# Substitutions in a Nanobody Facing a DUF1330 Domain-Containing Protein

The target is a DUF1330 domain-containing protein from Cytophagales, and the binder is a nanobody; each chain is numbered sequentially as shown.

Target: MPPTQVYYTLLVYIREGQESIYQDYENKVLPLLPKYKGKLELRLKNSITSPNHPDEIHVVSFPTIADFEAYRNDPKRLSLARLFEASVAKAVLIQGIKVDSESSG

Starting nanobody: QVQLQESGGGVVGPGGSLRLACAFSGRGASKSVIAWFRQTPGEERDFVAAISSDGDITSYGDFVEGRFTITRDNAKNTVNLQMNFLKPEDTADYYCAALRRVSDNTLERYWGQGTQVTVSS

Computed backbone of the complex, before any changes:
């Protein structure tokens, strides 16, 4: 059986006019994921602008919750938190596990 | 409260070296990430380097390209930034900061007063 991983879904609502700052932030912090055994499983950008929907959706995975917490506290990521604060109006973080839609048994 | 004091700034020629120091004190300082930022007039503070509370993890801004080294001595409550091969574009006010996550949604951030580095031809 493959190792059980923890999945995190992030719903990102970007501040009006702040897309470039948000992208600068993500370009600098997403490359840190492998340092903590993290993987970017999916990154979606909303193709239709709506105030009720997130602008980006990220799914990342880690072997353990501790690995995710280490990523959150990475010195570079913490040092760049101002870019996130300036560009993101709201973020929703959902922790989960992957569920197979079809099982052999 | 965390208190921070920078020192070691000055004027050097291109290719020269400077060593900045950040003296930190106060409750929680030993558990904080210490980072260096720099700022030119009219711009936001830009990330230079950071070091974890135990000193084991370091990170650098892309523009550093191996020219700077951050180190930490918790016995002396200091963090140093060794800056080599300085370029005119490194001219800025340099600030140290203490950063500590205190809950899922709360990041404490404390700043020093800054020290000026000027690289002139």
């Amino acid at each position: 059986m493959p190792p059980t991983q923890v999945y995190y879904t992030l719903l990102v609502y970007i501040r009006e006019g702040q897309e470039s700052i948000y992208q600068d932030y993500e370009n600098k912090v997403l490359p840190l994921l492998p340092k903590y055994k993290g993987k970017l499983e999916l990154r979606l950008k909303n193709s239709i602008t709506s105030p009720n929907h997130p602008d980006e959706i990220h799914v990342v995975s880690f072997p353990t919750i501790a690995d995710f917490e280490a990523y959150r506290n990475d010195p570079k990521r913490l040092s760049l938190a101002r870019l996130f604060e300036a560009s993101v109006a709201k973020a929703v973080l959902i922790q989960g596990i992957k569920v197979d839609s079809e099982s052999s048994g | 409260q965390v208190q921070l004091q920078e020192s070691g700034g000055g004027v050097v020629g291109p290719g020269g070296s400077l060593r900045l120091a950040c003296a930190f004190s106060g409750r929680g300082a030993s558990k904080s990430v210490i980072a260096w930022f720099r700022q030119t007039p009219g711009e936001e503070r830009d990330f230079v380097a950071a070091i974890s509370s135990d000193g084991d993890i370091t990170s650098y801004g892309d523009f550093v390209e191996g020219r700077f080294t951050i180190t930490r001595d918790n016995a002396k409550n200091t963090v140093n930034l060794q800056m080599n091969f300085l370029k005119p574009e490194d001219t800025a006010d340099y600030y140290c900061a203490a950063l500590r996550r205190v809950s899922d949604n709360t990041l404490e951030r404390y700043w020093g007063q800054g020290t000026q580095v000027t690289v002139s031809s």

Every structure and outcome below was computed by a structure prediction model, and none has been tested at the bench.

## 1. Asn105Phe

Asn105 lies in the binder's CDR3 and had no steady contact with the target. The substitution replaced its polar side chain with a large aromatic one.

The change was predicted to boost binding, so Phe105 entered the parent. The new ring packed against the target's Leu10, Phe84, Ala91, Val92 and Leu93, a mostly nonpolar patch formed by a helix and neighboring strands. Burying a greasy ring there probably explains the gain.

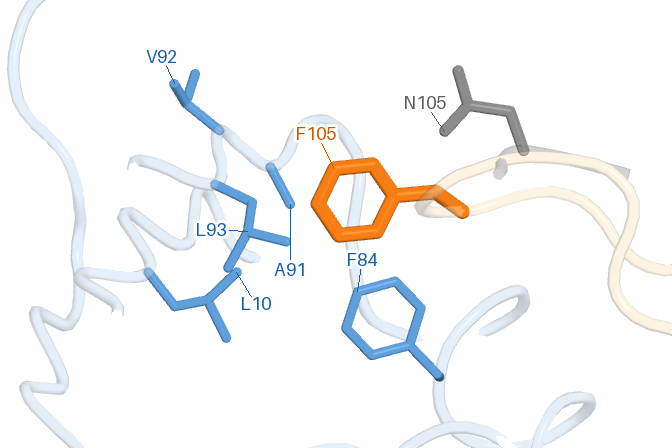
Asn105Phe, with the old side chain in gray, the new one in orange and target residues Leu10, Phe84, Ala91, Val92 and Leu93 in blue. Only one of the repeated predictions is pictured each time, with dashes for its possible hydrogen bonds; the text counts only contacts that most of the models share.

## 2. Phe105Asp

The same CDR3 position was changed again, this time from the aromatic ring on the nonpolar patch to a short, negatively charged side chain.

This variant was expected to be a weaker binder, and the parent kept Phe105. Asp105 made no steady contact with the target, and the binder's Arg101 and Leu107 lost contacts nearby. A charged group is likely a poor match for a surface that offers mainly hydrocarbon.

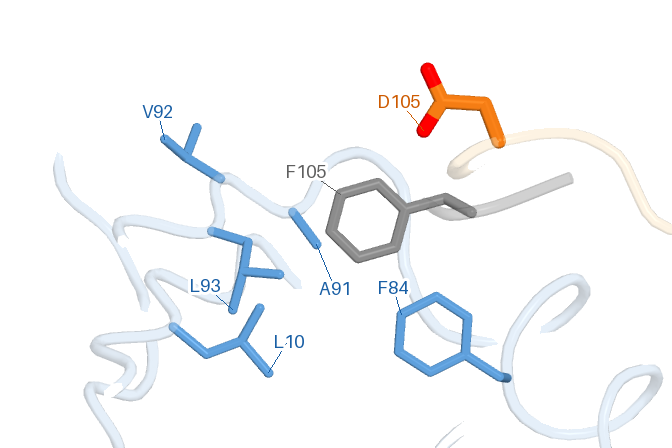
Phe105Asp beside target residues Leu10, Phe84, Ala91, Val92 and Leu93.

## 3. Arg109Met

Arg109, near the end of CDR3, formed a salt bridge with the target's Glu85. Methionine is also long and flexible, but it carries no charge.

The substitution was computed to be strongly unfavorable and was dropped. Met109 found no steady contact, although the binder's Leu107 now packed on the target's Ala81. The likely cause is the lost charge pairing, which left Glu85 without its positive partner.

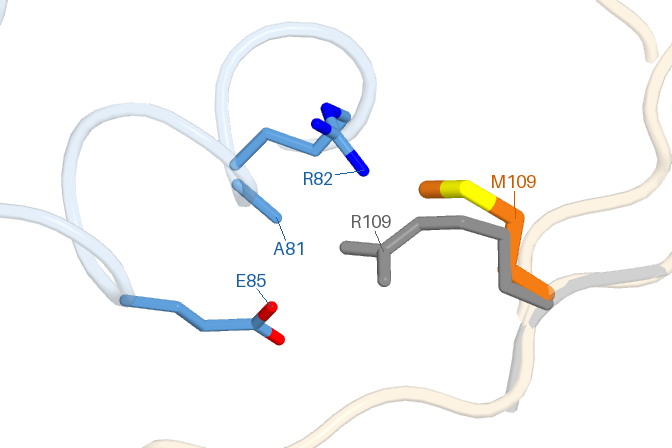
Arg109Met near target residues Ala81, Arg82 and Glu85.

## 4. Ser52Ala and Phe105Tyr

Two substitutions were made together. Ser52, in CDR2, made only light contact with the target's Pro75; Phe105 filled the nonpolar patch. Tyrosine keeps the aromatic ring and adds a hydroxyl.

Together they were predicted to diminish binding, and neither was kept. Ala52 still grazed Pro75. The side chain of Tyr105 gained a hydrogen bond to the backbone of the target's Leu93, but its packing on Leu10 and Phe84 was gone. The polar hydroxyl may fit this patch less well, though the pairing leaves the cause open.

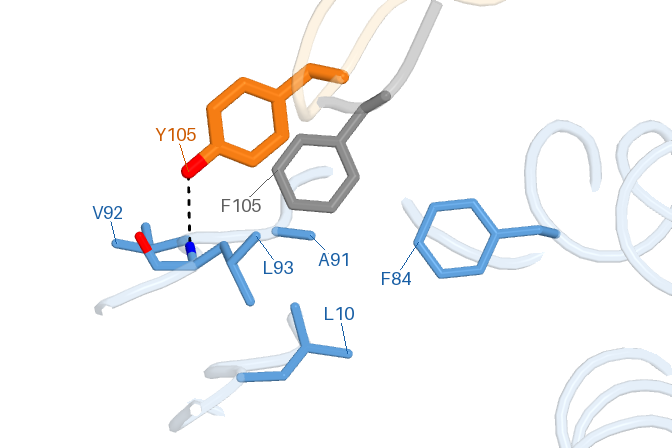
Phe105Tyr beside target residues Leu10, Phe84, Ala91, Val92 and Leu93.

## 5. Val33Thr and Phe105Met

Val33, in CDR1, packed on the target's Pro75 and Leu78. It became threonine, similar in size but more polar, while Phe105 became methionine, which is nonpolar but not aromatic.

The pair was expected to be a weaker binder, so the parent stood. Thr33 kept its packing and its side chain added a hydrogen bond to the backbone of the target's Asn73. Met105 touched Phe84, Val88, Lys90 and Ala91, missing Leu10, Val92 and Leu93. Framework residues Phe37 and Phe47 also lost some packing. One plausible reason is that a flexible chain replaces the ring's broad face poorly.

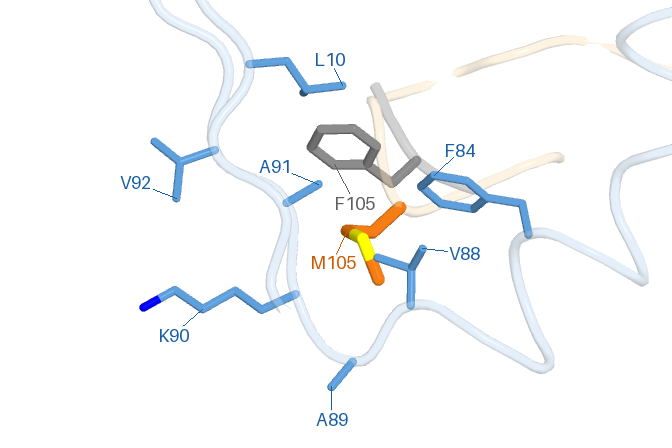
Phe105Met among target residues Leu10, Phe84, Val88, Ala89, Lys90, Ala91 and Val92.

## 6. Val33Ser and Ile57Asp

Val33 was changed again, now to the smaller, polar serine. With it, Ile57 in CDR2, which packed on the target's Pro75, became aspartate.

This combination was computed to be unfavorable, and the parent was unchanged. Asp57 formed a salt bridge with the target's Lys35 and still packed on Pro75, but Ser33 made only light contacts where valine had packed. The new salt bridge evidently did not make up for the other effects, among which the loss of nonpolar surface is a likely one.

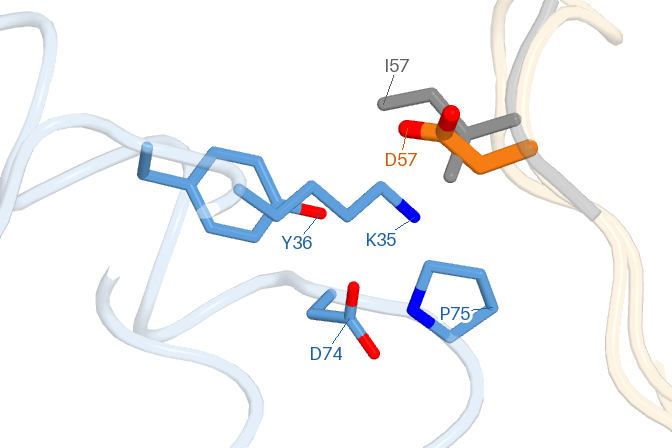
Ile57Asp near target residues Lys35, Tyr36, Asp74 and Pro75.

## 7. Ile57Leu and Ser103Arg

Ile57, still on Pro75, was exchanged for its isomer leucine. In CDR3, Ser103, which lightly touched the target's Arg72, became arginine.

The design was predicted to diminish binding and was set aside. Leu57 actually reached more of the target, packing on Lys35, Tyr36 and Pro75, while the backbone of Arg103 hydrogen-bonded to Arg72. Adding a positive charge close to the target's own arginine may have been costly, but the two substitutions were not separated.

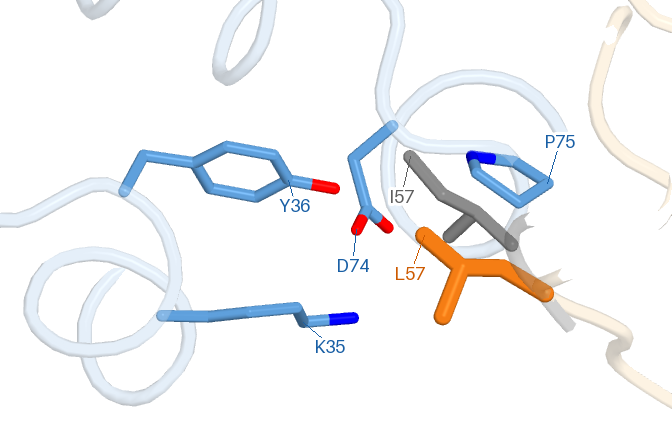
Ile57Leu near target residues Lys35, Tyr36, Asp74 and Pro75.

## 8. Ser103Gly and Leu107Ile

Two CDR3 positions changed at once. Ser103, with its slight contact to Arg72, lost its side chain altogether, and Leu107, which packed on the target's Leu78, became isoleucine.

The pair was expected to be a stronger binder, and both substitutions joined Phe105 in the parent. Gly103 still brushed Arg72, and Ile107 made light contacts with Leu78, Ala81 and Glu85. These contacts do not explain the gain, nor do they show which change mattered.

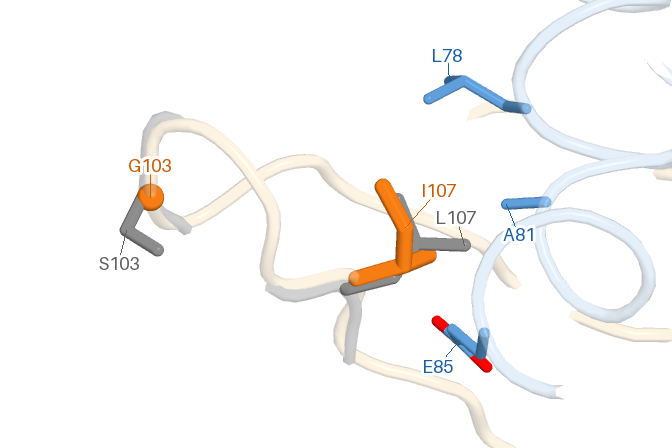
Ser103Gly and Leu107Ile near target residues Leu78, Ala81 and Glu85.

## 9. Ala35Leu and Phe105Leu

Ala35, in CDR1, lightly touched the target's Ser79 and was enlarged to leucine. Phe105 was also changed to leucine, which is nonpolar but smaller than the ring.

Together they were computed to be strongly unfavorable, and the parent was retained. Leu35 packed on Ser79, but the binder's Phe37 lost its packing there and Phe47 lost Lys76 and Leu80. Leu105 held only Phe84 and Ala91. Extra bulk at 35 may have disturbed its neighbors, while the smaller residue at 105 covered less of the patch.

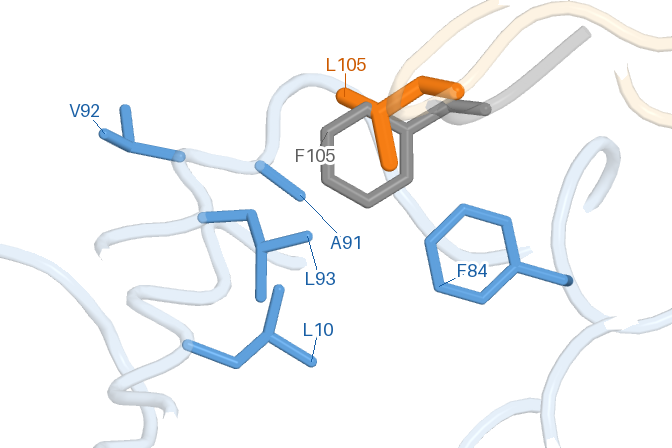
Phe105Leu beside target residues Leu10, Phe84, Ala91, Val92 and Leu93.

## 10. Arg101Leu and Phe105Ser

Arg101, in CDR3, packed on the target's Arg72 and Leu78, and its side chain hydrogen-bonded to the backbone of Arg72, despite like charges on Arg72 and Arg77 nearby. It became leucine, while Phe105 became the small, polar serine.

The double variant was expected to be a much weaker binder and was rejected. Leu101 packed on Arg72 and Asn73 but could not replace the side-chain hydrogen bond. Ser105 left the nonpolar patch, and the binder's Asp104 lost its salt bridge with Arg72. Losing both polar and nonpolar contacts fits the large drop.

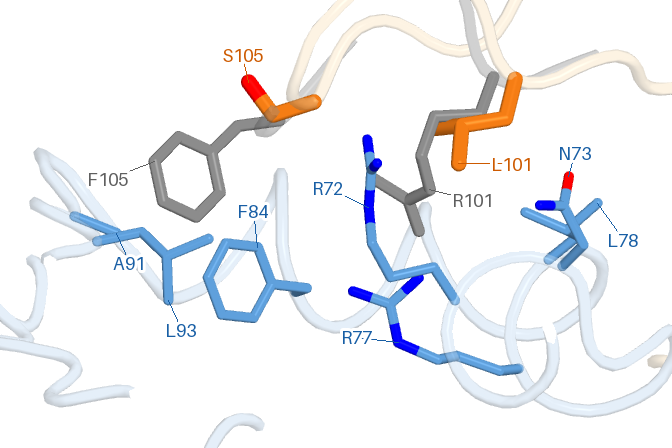
Arg101Leu and Phe105Ser near target residues Arg72, Asn73, Arg77, Leu78, Phe84, Ala91 and Leu93.

## 11. Ser30Gly

Ser30, in CDR1, had no steady contact with the target. Glycine removes its small polar side chain.

Predicted binding was essentially unchanged, and the parent kept Ser30. Gly30 made no steady contact either, which agrees with a position lying outside the interface.

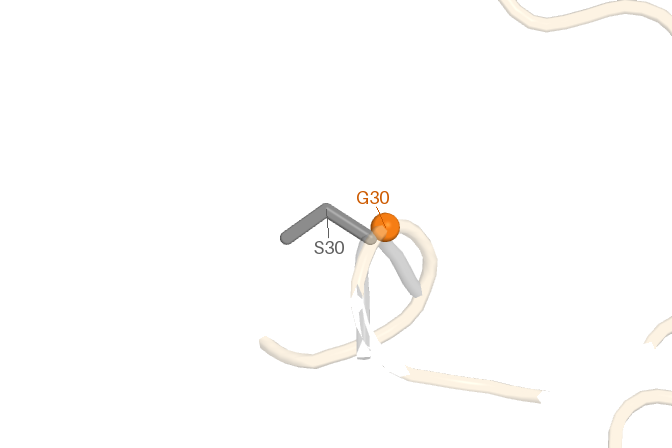
Ser30Gly, with no target residue close enough to be drawn.

## 12. Gly103Asn and Asp104Thr

These CDR3 neighbors both face the target's Arg72: Gly103 touched it lightly, and Asp104 formed a salt bridge with it. They became asparagine and threonine, neither of them charged.

The pair was predicted to diminish binding, so Gly103 and Asp104 remained. Both new residues made backbone hydrogen bonds to Arg72, and Thr104 packed on Leu93. Loss of the negative charge opposite Arg72 is the likeliest cause, though Asn103 may have contributed.

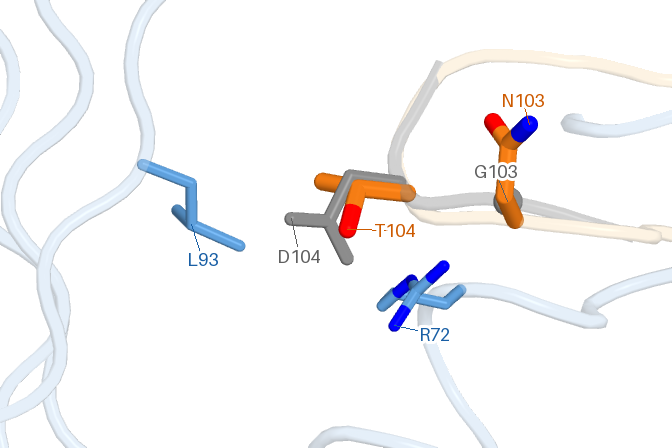
Gly103Asn and Asp104Thr near target residues Arg72 and Leu93.

## 13. Ile51Thr and Leu99Ile

Ile51, in CDR2, lightly touched the target's Pro75 and became the more polar threonine. Leu99, in CDR3, packed on Leu78 and Ser79 and became its isomer isoleucine.

The outcome was computed to be about level with the parent, which was left as it was. Thr51 kept the light touch and Ile99 the same packing partners, consistent with so little change.

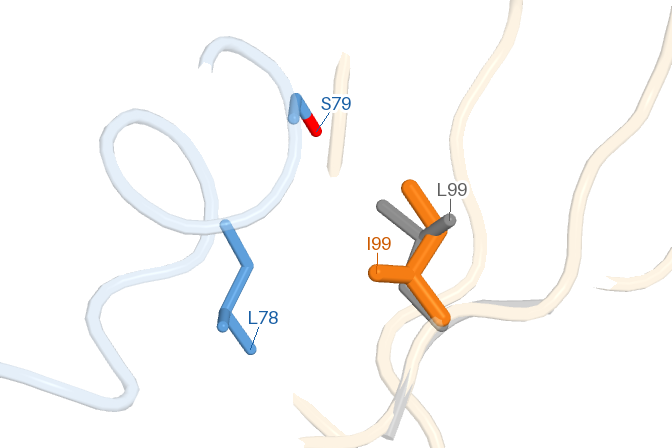
Leu99Ile near target residues Leu78 and Ser79.

## 14. Gly28Thr and Ser59Gly

Gly28, in CDR1, had no steady contact with the target and gained a side chain. Ser59, in CDR2, packed on the target's Lys76 and lost its own.

This design was expected to be a stronger binder, and the parent took on both Thr28 and Gly59. Thr28 still made no steady contact, and Gly59 only grazed Lys76. The contacts offer no explanation, and the credit cannot be divided.

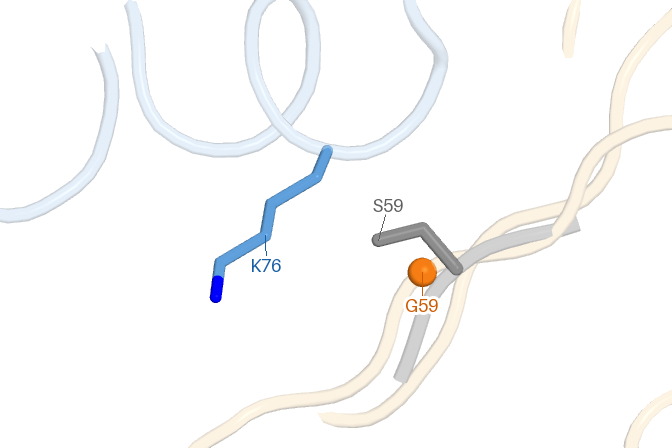
Ser59Gly near target residue Lys76.

## 15. Gly59Glu

Gly59, now barely in contact with Lys76, was replaced by a long, negatively charged residue in a region holding two target lysines.

The substitution was computed to be unfavorable, and Gly59 stayed. Glu59 did form a salt bridge with Lys35 and packed on Lys76, but it also sat near the target's Asp74, which is negatively charged too. That repulsion may have offset the attraction.

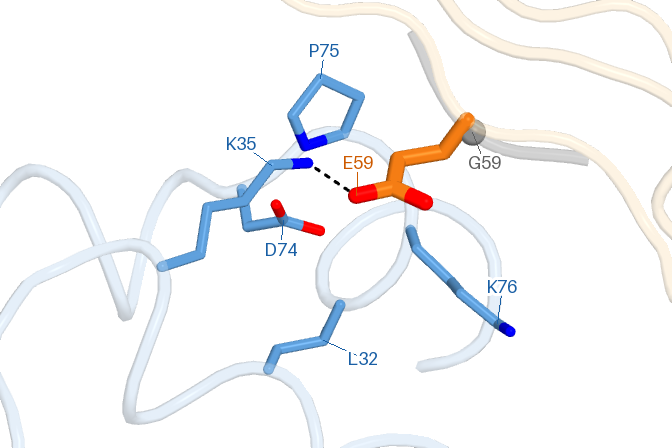
Gly59Glu among target residues Leu32, Lys35, Asp74, Pro75 and Lys76.

## 16. Ser52Phe and Arg101Thr

Ser52 still touched Pro75 lightly and became a bulky phenylalanine. Arg101, with its packing and its side-chain hydrogen bond to the backbone of Arg72, became the much shorter threonine.

The pair was predicted to diminish binding severely, and the parent was kept. The model could not place either new residue reliably, so no contacts can be read. Crowding at 52 and lost reach at 101 are both possible causes.

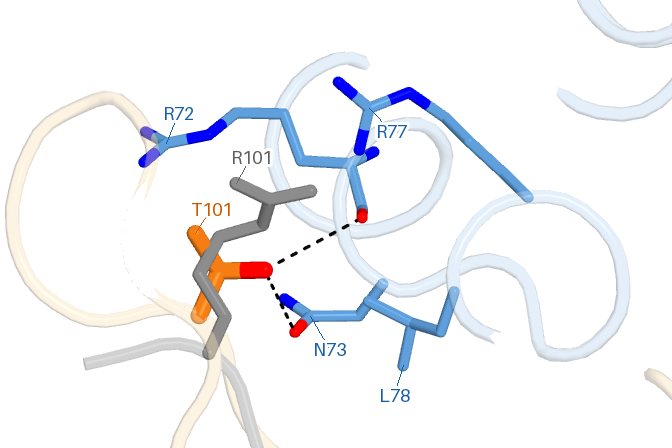
Arg101Thr near target residues Arg72, Asn73, Arg77 and Leu78.

## 17. Gly59Asn and Gly103Phe

Both glycines gained side chains. Gly59 grazed Lys76, while the backbone of Gly103 now hydrogen-bonded to the target's Arg72.

The result was expected to be a far weaker binder, and both glycines were retained. Asn59 packed on Pro75 and Lys76, and its side chain hydrogen-bonded to the backbone of Lys76. Phe103, however, only brushed Arg72, and the backbone hydrogen bond was gone. A bulky ring may be hard to accommodate at 103.

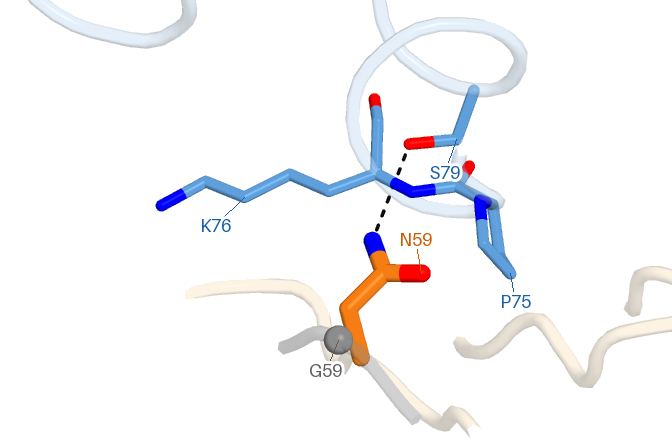
Gly59Asn near target residues Pro75, Lys76 and Ser79.

## 18. Gly103Ser

Gly103, with its backbone hydrogen bond to Arg72, was returned to the serine of the starting design, this time as a single substitution.

Predicted binding was about the same, and the parent kept glycine. Ser103 had no steady target contact, while the neighboring Asp104 packed on Leu93. The lost hydrogen bond apparently counted for little, and a small side chain seems tolerable here.

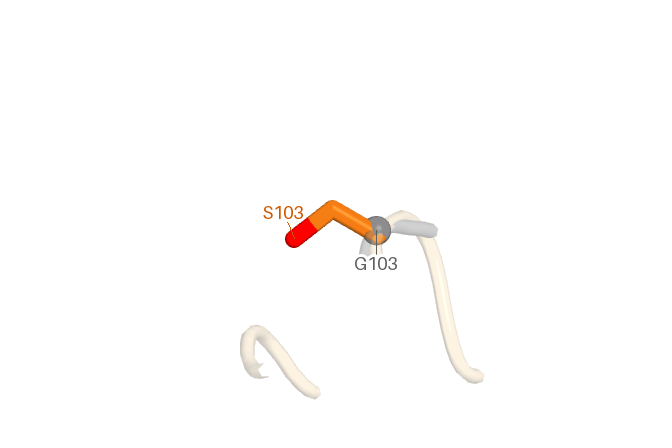
Gly103Ser, with no target residue close enough to be drawn.

## The overall best design

The best design was the parent from round 14, carrying Gly28Thr, Ser59Gly, Ser103Gly, Asn105Phe and Leu107Ile. It was predicted to bind far better than the starting nanobody.

Final nanobody: QVQLQESGGGVVGPGGSLRLACAFSGRTASKSVIAWFRQTPGEERDFVAAISSDGDITGYGDFVEGRFTITRDNAKNTVNLQMNFLKPEDTADYYCAALRRVGDFTIERYWGQGTQVTVSS

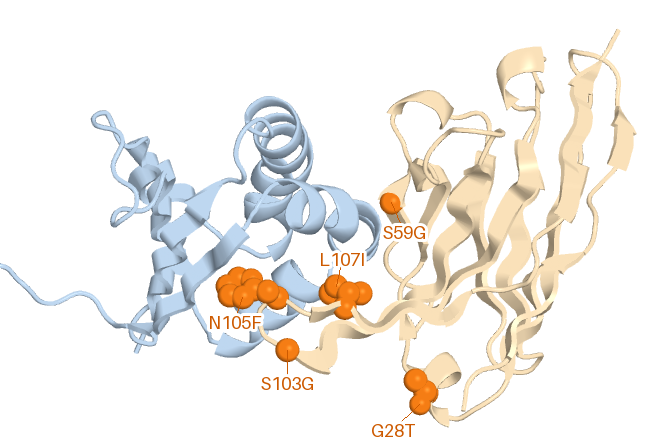
The whole final complex, with the target in pale blue, the binder in pale orange and the side chains that differ from the start as orange spheres.

## What this target wants from a binder

The predictions favor a large, purely nonpolar aromatic at position 105, facing the target's Leu10, Phe84, Ala91, Val92 and Leu93. Phenylalanine alone brought a gain there, and aspartate alone a loss. Tyrosine, methionine, leucine and serine also did worse, though always beside a second substitution.

Position 109 needs a positive charge for Glu85, as the single change to methionine showed. Arg101 and the negative charge of Asp104, both at Arg72, also look worth keeping, but they were changed only in pairs. The same doubt covers Val33 and Ile57, nonpolar residues resting on Pro75.

At 103, the predictions favor something small: glycine and serine were equivalent, while arginine, asparagine and phenylalanine appeared only in weaker pairs. That equivalence hints that Leu107Ile drove the gain in round 8. At 59, glycine is preferred to glutamate, despite the latter's salt bridge. The broader caution is that a new contact is no guarantee of stronger predicted binding, especially when it brings charge near like charge or costs established packing.